# Reading an antibody interface with a putative endonuclease

The target, a putative endonuclease from Alphaproteobacteria: MGTHRTFIATYIMASGRNGTIYTGSTSNLESRVWKHKTRAFPGFTDENDCDQLVWFERHTWVTDAIKRERRLKKWMRDWKLALIEAHNPEWRDLAADWFPENDLDWTPPPEED

The starting antibody Fv: VH: QVQLQESGPGLVKPSETLSLTCTVSGFSVSDHSIHWVRQAPGKGLEWLGVINDSEETYYNTPFTSRLTISVDTSKNQFSLKLSSVTAADTAVYYCARVFGRKLNHWGQGTLVTVSS VL: EIVLTQSPDFQSVTPKEKVTITCRASQSLDNNLHWYQQKPDQSPKLLIKHTSELRSGIPSRFSGSGSGTDFTLTINSLEAEDAATYYCQQSSNTRLTFGQGTKLEIK

Computed backbone of the complex, before any changes:
Amino acid sequence: MGTHRTFIATYIMASGRNGTIYTGSTSNLESRVWKHKTRAFPGFTDENDCDQLVWFERHTWVTDAIKRERRLKKWMRDWKLALIEAHNPEWRDLAADWFPENDLDWTPPPEED
Amino acid sequence: QVQLQESGPGLVKPSETLSLTCTVSGFSVSDHSIHWVRQAPGKGLEWLGVINDSEETYYNTPFTSRLTISVDTSKNQFSLKLSSVTAADTAVYYCARVFGRKLNHWGQGTLVTVSS
Amino acid sequence: EIVLTQSPDFQSVTPKEKVTITCRASQSLDNNLHWYQQKPDQSPKLLIKHTSELRSGIPSRFSGSGSGTDFTLTINSLEAEDAATYYCQQSSNTRLTFGQGTKLEIK
Repeated sequence: MGTHRTFIATYIMASGRNGTIYTGSTSNLESRVWKHKTRAFPGFTDENDCDQLVWFERHTWVTDAIKRERRLKKWMRDWKLALIEAHNPEWRDLAADWFPENDLDWTPPPEED
Repeated sequence: QVQLQESGPGLVKPSETLSLTCTVSGFSVSDHSIHWVRQAPGKGLEWLGVINDSEETYYNTPFTSRLTISVDTSKNQFSLKLSSVTAADTAVYYCARVFGRKLNHWGQGTLVTVSS
Repeated sequence: EIVLTQSPDFQSVTPKEKVTITCRASQSLDNNLHWYQQKPDQSPKLLIKHTSELRSGIPSRFSGSGSGTDFTLTINSLEAEDAATYYCQQSSNTRLTFGQGTKLEIK
């Protein structure tokens, strides 16, 4: 884990296995996942309900990440589940080890969206 | 470093309103959800409610008519008010910060005694 | 509402022994169950997250297991400093709930 200037990605967050899912794009995935985890509580909005990173796809350009996000948001839920399960059949949190619990000096870099 | 500290009067008379403040440091209140939990002497933990960074609140069912949780972003402070208190509300009150639906950082707690 | 029932409520234990504490949920939680340790006169501290993931800095004598409705916290070789009350907590729905607690005391 560590602060990085860019981590451009399209991603899917989940509330748990086969739970609520949220699709997004970002110029820095590490920062965006941190914000999901600091805000999450079940029963808020879908975006705030999801705190586990279950899929992502890195891009060189933010415009490519946005295009991918827009396409994925039109997909049927079952297609998104298949996308997740192709490489993450257990729905593991791919960011589980990104944030040491005592890393008090860490702050997310600004996002450029 | 992340710190949370509860403060309040310690003694409250029955039927009055209990008022507590949670002062935080090491993070911005505008980025985080904060929970309140209490513990009666010799008893277990009881979740009271939560406020998020958009000032949306959710209260545990028995408290919906008496509990108000609020935030003052300019002071990095959260507040709890519990109206119409009785002896059953005597407890140590904690504020805690969530990360990934878990309470990762807790304040030291403050005892509030409800007594005449 | 999800009810968490811990067992036992209280146990007198001897150092070096294996100790097992259980938490049973009224509904399936998947892995959304967490364990806290509370020493006397201290605030609770997160010990194990998501059933079996030890928080950084927690000794390896602690372990967690289970799924669905039945969860277990195990201390494989108890030390005197482990005398505390242990709580399970679920995060599967809008109300966080805690088990009633299990108090461990050293004989």

The site centres on target residues W34 to G43, where a helix runs out into a loop. Heavy CDR1 and CDR3 meet the helix at W34, K37 and T38, heavy CDR2 reaches R39 and F41, and light CDR3 lies against P42 and G43. On the flanks, target D51 and E101 pair with positive side chains from the antibody.

All structures and binding effects described here are computed, and none has been measured. Antibody residues are labelled heavy or light and numbered sequentially along each chain, while unlabelled residues belong to the target. Each step mutates the template, the best design so far.

## The helix and its charged flanks

Step 1, heavy G100H + heavy N104H + light K49E + light L96P, scores below the template. In the starting design, heavy G100 forms a backbone hydrogen bond with target K37, and light K49 forms a salt bridge with E101. The variant cannot be placed reliably, so its contacts are unknown. Putting a glutamate opposite E101 may create repulsion, though any of the four mutations could contribute.

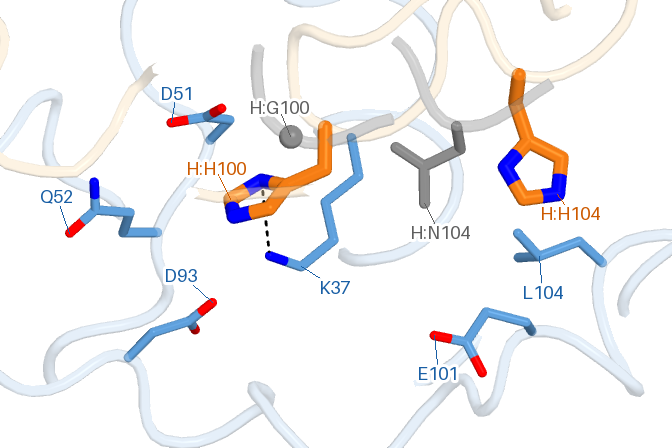
Heavy G100H and heavy N104H near target K37, D51 and E101, with old side chains in gray, new ones in orange and target residues in blue. Each close-up shows one of several predicted models, with close polar atoms joined by dashes; some don't hold up in repeat predictions, and the text doesn't count them.

Step 2 makes heavy S33P and scores level with the template, which stays as it is. Proline has no backbone NH to donate, and the main-chain hydrogen bond with target T38 disappears. Its ring instead rests against T38 and R39, while light T94 gains contacts with F41 and P42. These gains may offset the hydrogen bonds lost here and elsewhere.

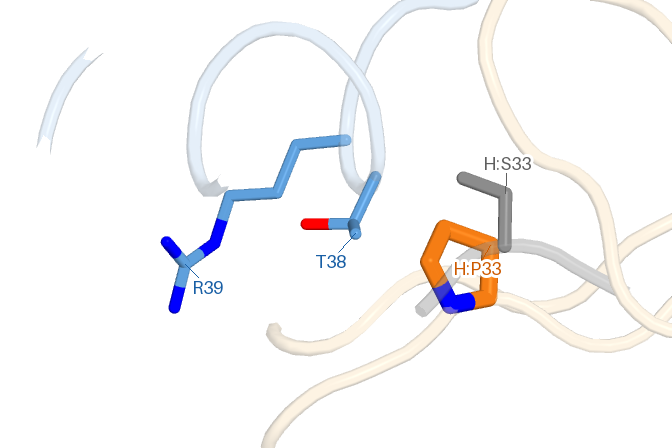
Heavy S33P beside target T38 and R39.

In step 3, heavy V50A + heavy F99V + light D30E + light R55H is predicted to weaken binding greatly. No dependable complex emerges, but the template shows what is at stake. Heavy F99 lies against target W34, K37, T38 and the target's own F99, heavy V50 meets F41, and light R55 pairs with E101. Shrinking two hydrophobic side chains while giving up an arginine plausibly costs both buried surface and charge attraction.

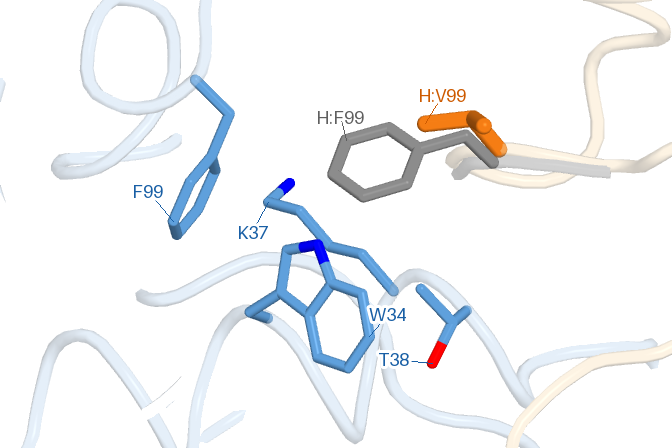
Heavy F99V, laid onto the template's pose, among target W34, K37, T38 and F99.

## Where the helix meets the loop

Step 4, heavy V98Q, is predicted to strengthen binding and becomes the template. Valine only grazes target K37, T38 and A40, whereas glutamine settles against T38 and hydrogen bonds to the backbone of T38 and A40. The end of a helix often leaves backbone groups without partners, and a long, neutral amide appears well suited to reach them. Nearby, heavy S33 and heavy S54 gain contacts with R39.

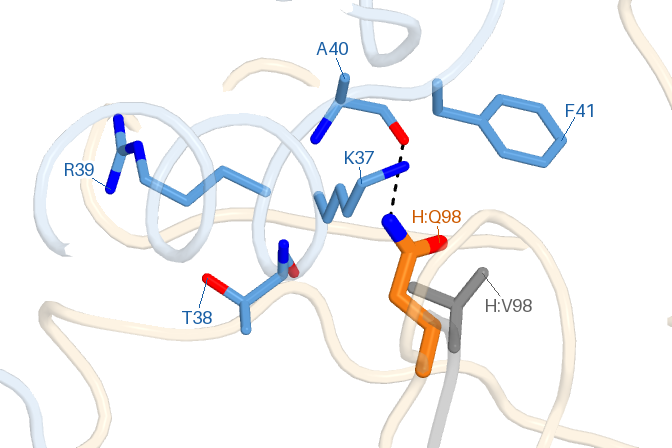
Heavy V98Q beside the target stretch from K37 to F41.

Step 5 changes the same position with heavy Q98D and scores far below the template. The binding mode becomes uncertain. Aspartate is shorter than glutamine, carries a negative charge and cannot donate a side-chain hydrogen bond, so it is probably a poor partner for the backbone carbonyls around target T38 and A40. Polarity alone does not seem to be enough here.

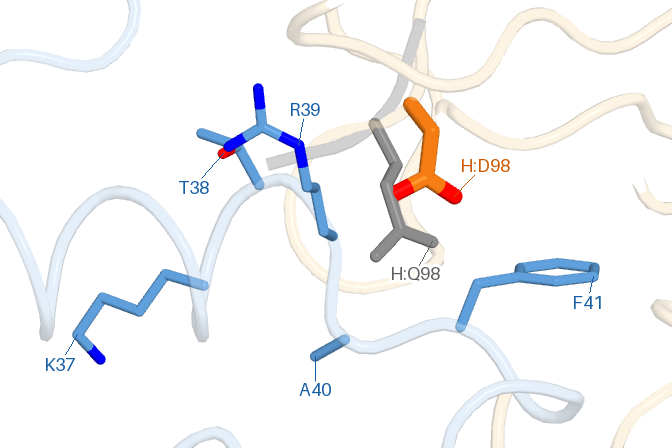
Heavy Q98D with target T38, A40 and their neighbours.

With heavy N52D + light K49N + light R55M, step 6 is predicted to weaken binding sharply. In the template, heavy N52 touches target F44, light K49 forms a salt bridge with E101, and light R55 sits at the edge of that glutamate's reach. The variant has no trustworthy placement. Removing positive charge near E101 and adding an acid beside a phenyl ring are both plausible costs.

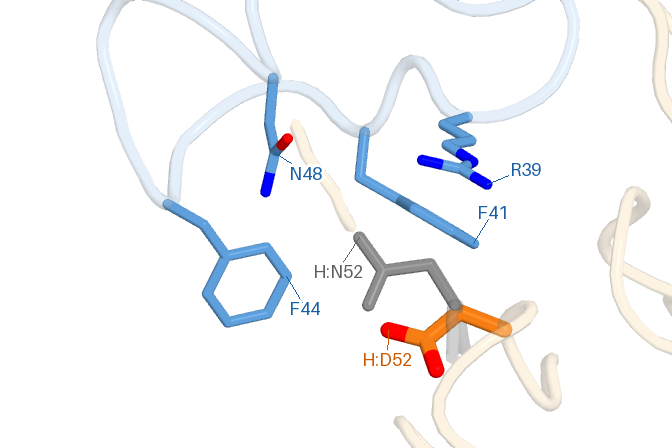
Heavy N52D near target R39, F41, F44 and N48.

Step 7 combines heavy H32F + heavy T57S + heavy G100N and scores above the template, so all three carry forward. Heavy N100 keeps glycine's backbone hydrogen bond with target K37 and adds hydrogen bonds to K37 and D51. Heavy F32 covers W34 and T38 as histidine does, and heavy S57 remains marginal to F44. The asparagine's new bonds are the most visible explanation, although it is not tested alone. The gain comes despite the loss of the salt bridge from light K49 to E101.

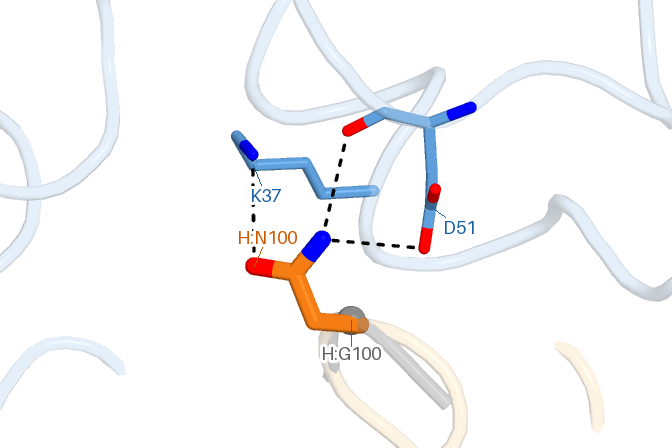
Heavy G100N with target K37 and D51.

## The loop around target F41 and F44

Step 8, heavy E56T + heavy Y58M + light N93Y + light L96T, is predicted to strengthen binding and takes over as the template. Heavy T56 keeps contact with target F44 but gives up glutamate's hydrogen bonds to T45 and N48. Heavy M58 stays against G43 and F44 without tyrosine's bond to the G43 backbone. Light T96 still meets F41, now joined by light S91, as heavy W47 and heavy V50 leave that ring. With hydrogen bonds lost and packing rearranged, the contacts do not readily explain the improvement.

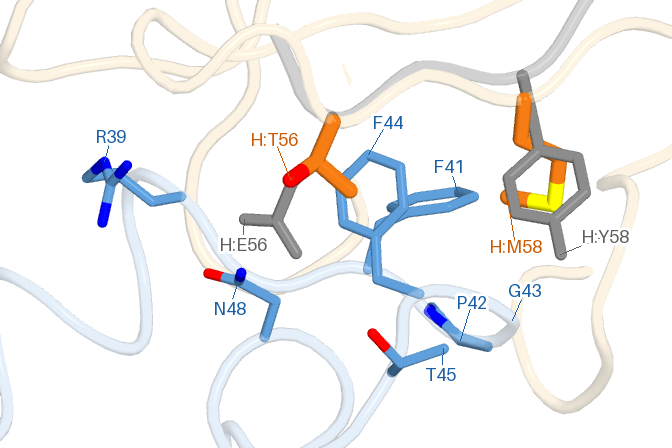
Heavy E56T and heavy Y58M near target G43, F44, T45 and N48.

Light Y93K, in step 9, scores far below the template. Tyrosine only brushes target P42, while lysine contacts D46 and hydrogen bonds through its backbone to N48. The antibody shifts, however, separating heavy H35 from F41, heavy V50 from F44 and heavy M58 from G43. The new contacts seem to be poor compensation for the disturbed packing along the loop.

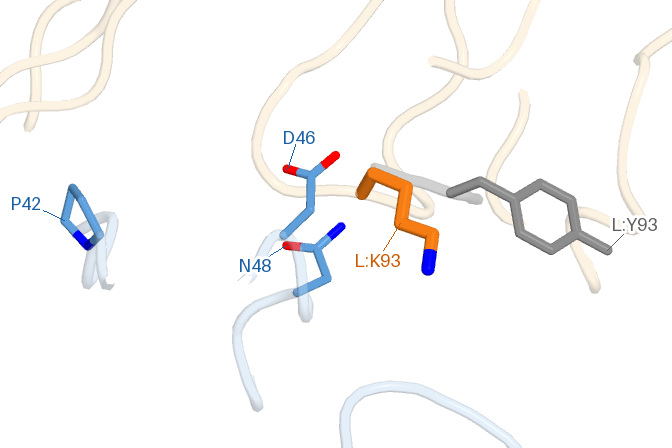
Light Y93K with target P42, D46 and N48.

## The salt bridges at target D51, E101 and R39

Step 10 introduces heavy T56I + heavy R101S + light R55I and is predicted to weaken binding substantially. Heavy S101 can still hydrogen bond to target D51, but it lacks arginine's salt bridge and its reach to S15 and P42. Light I55 cannot pair with the charge of E101, and heavy I56 has no lasting contact with F44. The antibody also changes position. Losing charge pairing on both flanks is a likely cause, though the individual effects cannot be separated.

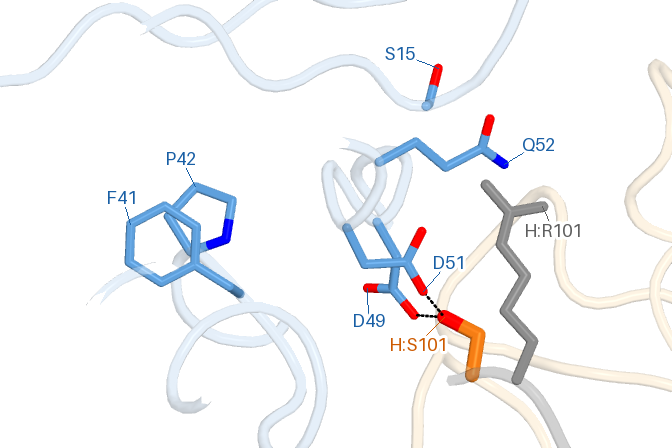
Heavy R101S near target S15, P42 and D51.

In step 11, heavy F32Y + heavy D53Y + heavy N100Q + heavy N104D scores far below the template. The model is too uncertain to show new contacts. Among the old ones, the salt bridge from heavy D53 to target R39 depends on an acid that is now gone. Heavy N104 hydrogen bonds to E101, which an aspartate would tend to repel, and lengthening heavy N100 may upset its fit against K37.

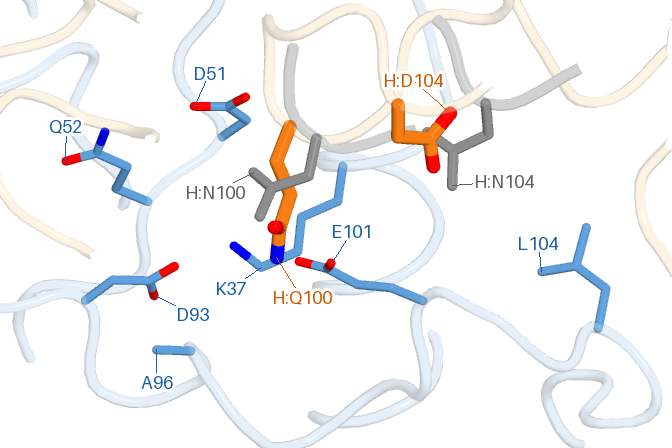
Heavy N100Q and heavy N104D near target K37, D51 and E101.

## Heavy CDR2 and light CDR3 along the loop

Step 12, heavy V50L + heavy S54G + heavy M58V, is predicted to weaken binding by a wide margin. Heavy L50 leaves target F44 and only skims A40, while heavy V58 loses methionine's contacts with G43 and F44. Heavy G54 has no stable partner, and even the unchanged heavy T56 comes away from F44. Both the leucine and the valine are hydrophobic, which suggests that this ring also needs side chains of a particular length and shape.

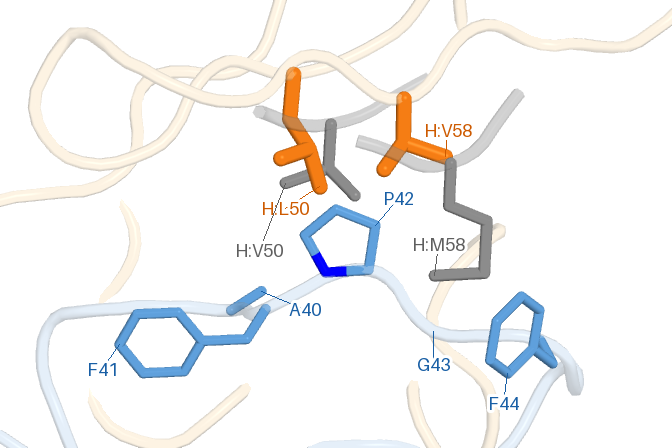
Heavy M58V and heavy V50L beside the target loop from A40 to F44.

Step 13 makes light T96S and leaves predicted binding essentially unchanged, so the template keeps threonine. Serine still contacts target F41, suggesting that the extra methyl group matters little. Elsewhere, heavy E55 replaces heavy T56 against F44, and heavy CDR2 picks up hydrogen bonds to the target backbone without a net advantage.

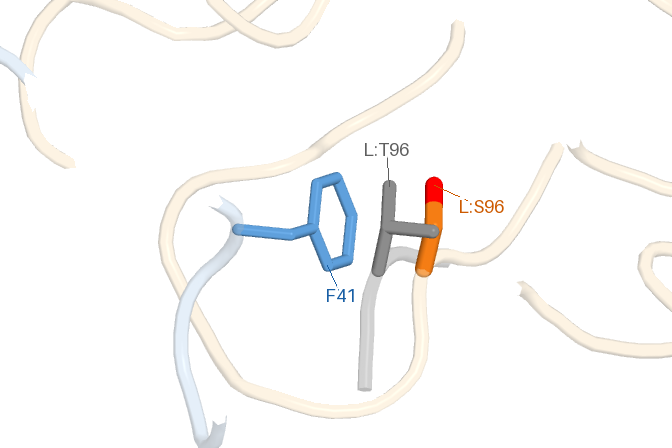
Light T96S beside target F41.

Heavy S54V, in step 14, scores about even with the template and is not carried forward. Serine makes only glancing contact with target R39, and valine makes similarly faint contact with N48. A position so lightly engaged can apparently accept either a small polar or a small hydrophobic side chain.

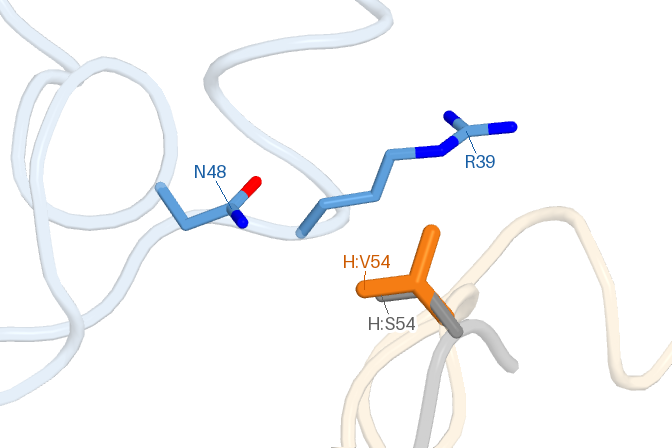
Heavy S54V with target R39 and N48.

## The heavy chain around target T38 and R39

Step 15 brings heavy F32M + heavy H35M + heavy Q98N + heavy R101G and scores far below the template. No reliable arrangement is found, and every mutation alters an existing contact. Heavy F32 covers target W34 and T38, heavy H35 meets F41, heavy Q98 bonds to the T38 and A40 backbone, and heavy R101 pairs with D51. Asparagine may be too short to stand in for glutamine, and glycine cannot supply a salt bridge, but no single mutation can be blamed.

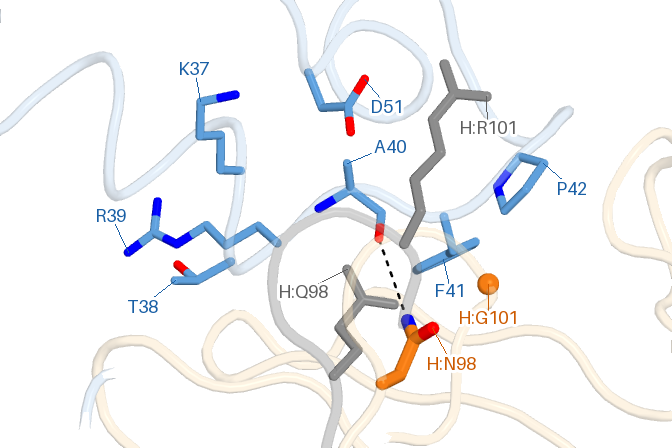
Heavy Q98N and heavy R101G near target T38, A40, P42 and D51.

In step 16, heavy D53F is predicted to weaken binding severely. The salt bridge to target R39 disappears, and phenylalanine finds no consistent partner. The effect spreads, with heavy Q98 losing its hold on T38 and heavy H35 parting from F41. As a lone mutation, this is good evidence that the aspartate matters, perhaps because its charge pair keeps neighbouring contacts aligned, although the ring's bulk could also contribute.

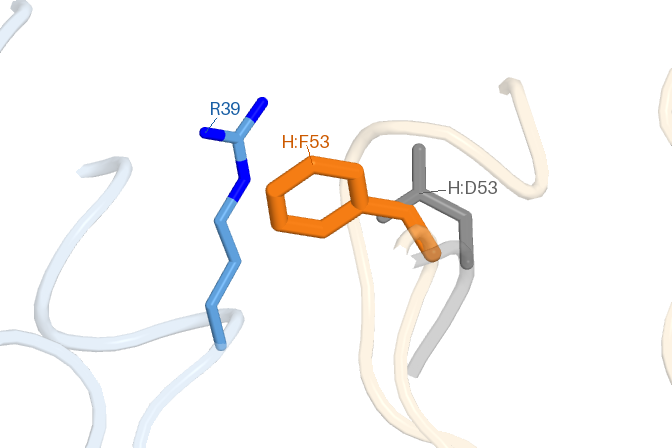
Heavy D53F beside target R39.

Step 17, heavy F32Y + heavy S33A + heavy M58K, scores a long way below the template. Heavy Y32 retains contact with target W34 and T38, and heavy A33 keeps the backbone bond with T38 while losing serine's bond to R39. Heavy K58 leaves G43 and F44 for a salt bridge with D49. The antibody moves, and other contacts with F41 and F44 fall away, suggesting that the new charge pair does not make up for lost packing.

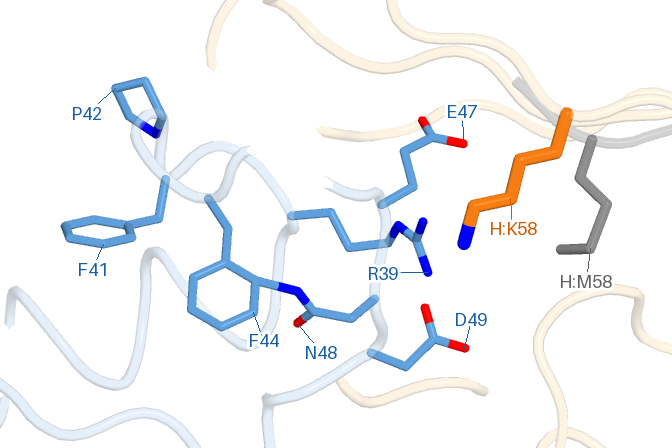
Heavy M58K near target F41, F44 and D49.

For step 18, heavy S33W + heavy N52E + light R55K is predicted to weaken binding greatly. Heavy W33 spreads across target R39, F41 and F44 but loses the backbone bond with T38. In the shifted complex, heavy D53 no longer pairs with R39, and heavy E52 scarcely reaches it. Light K55 touches E101 without arginine's salt bridge. The bulky tryptophan may displace its neighbours, though it is not tested alone.

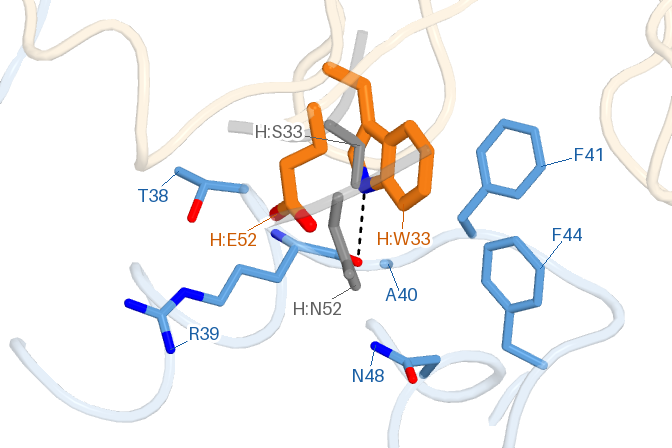
Heavy S33W and heavy N52E near target T38, R39, F41 and F44.

## The whole interface

The best design overall is the template from step 8: VH: QVQLQESGPGLVKPSETLSLTCTVSGFSVSDFSIHWVRQAPGKGLEWLGVINDSETSMYNTPFTSRLTISVDTSKNQFSLKLSSVTAADTAVYYCARQFNRKLNHWGQGTLVTVSS VL: EIVLTQSPDFQSVTPKEKVTITCRASQSLDNNLHWYQQKPDQSPKLLIKHTSELRSGIPSRFSGSGSGTDFTLTINSLEAEDAATYYCQQSSYTRTTFGQGTKLEIK

It carries heavy H32F + heavy E56T + heavy T57S + heavy Y58M + heavy V98Q + heavy G100N + light N93Y + light L96T. It scores far above the start, and its interface is modelled with confidence.

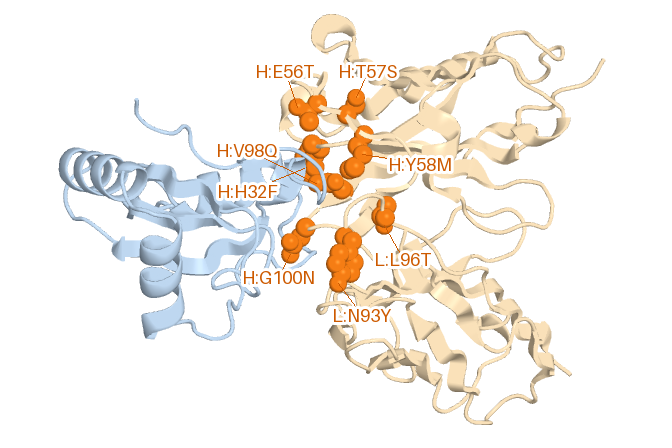
The final complex, with the target in pale blue, the antibody in pale orange and side chains that differ from the start as orange spheres.

At the helix, the predictions favor neutral amides alongside aromatic rings. Heavy Q98, which reaches the backbone of target T38 and A40, has the clearest support, scoring above both valine and aspartate in single comparisons. Heavy N100 bonds to K37, while heavy F32 and heavy F99 cover W34 and T38, though the evidence for these comes from combined mutations. A compact residue appears to suit heavy position 33, where serine and proline score alike.

Around that core, they favor complementary charges: heavy D53 for target R39, heavy R101 for D51, and light K49 and light R55 for E101. Along the loop, they favor a close fit, with heavy H35, light S91 and a threonine or serine at light position 96 against F41, and heavy V50, heavy T56 and heavy M58 against F44. Heavy position 54 accepts serine or valine.

The changes to avoid, by these predictions, are aspartate at heavy position 98, an aromatic ring in place of heavy D53, lysine at light position 93, and combinations that strip positive charge from the flanks. A new contact at the rim is not expected to help when it comes at the cost of packing around target F41 and F44.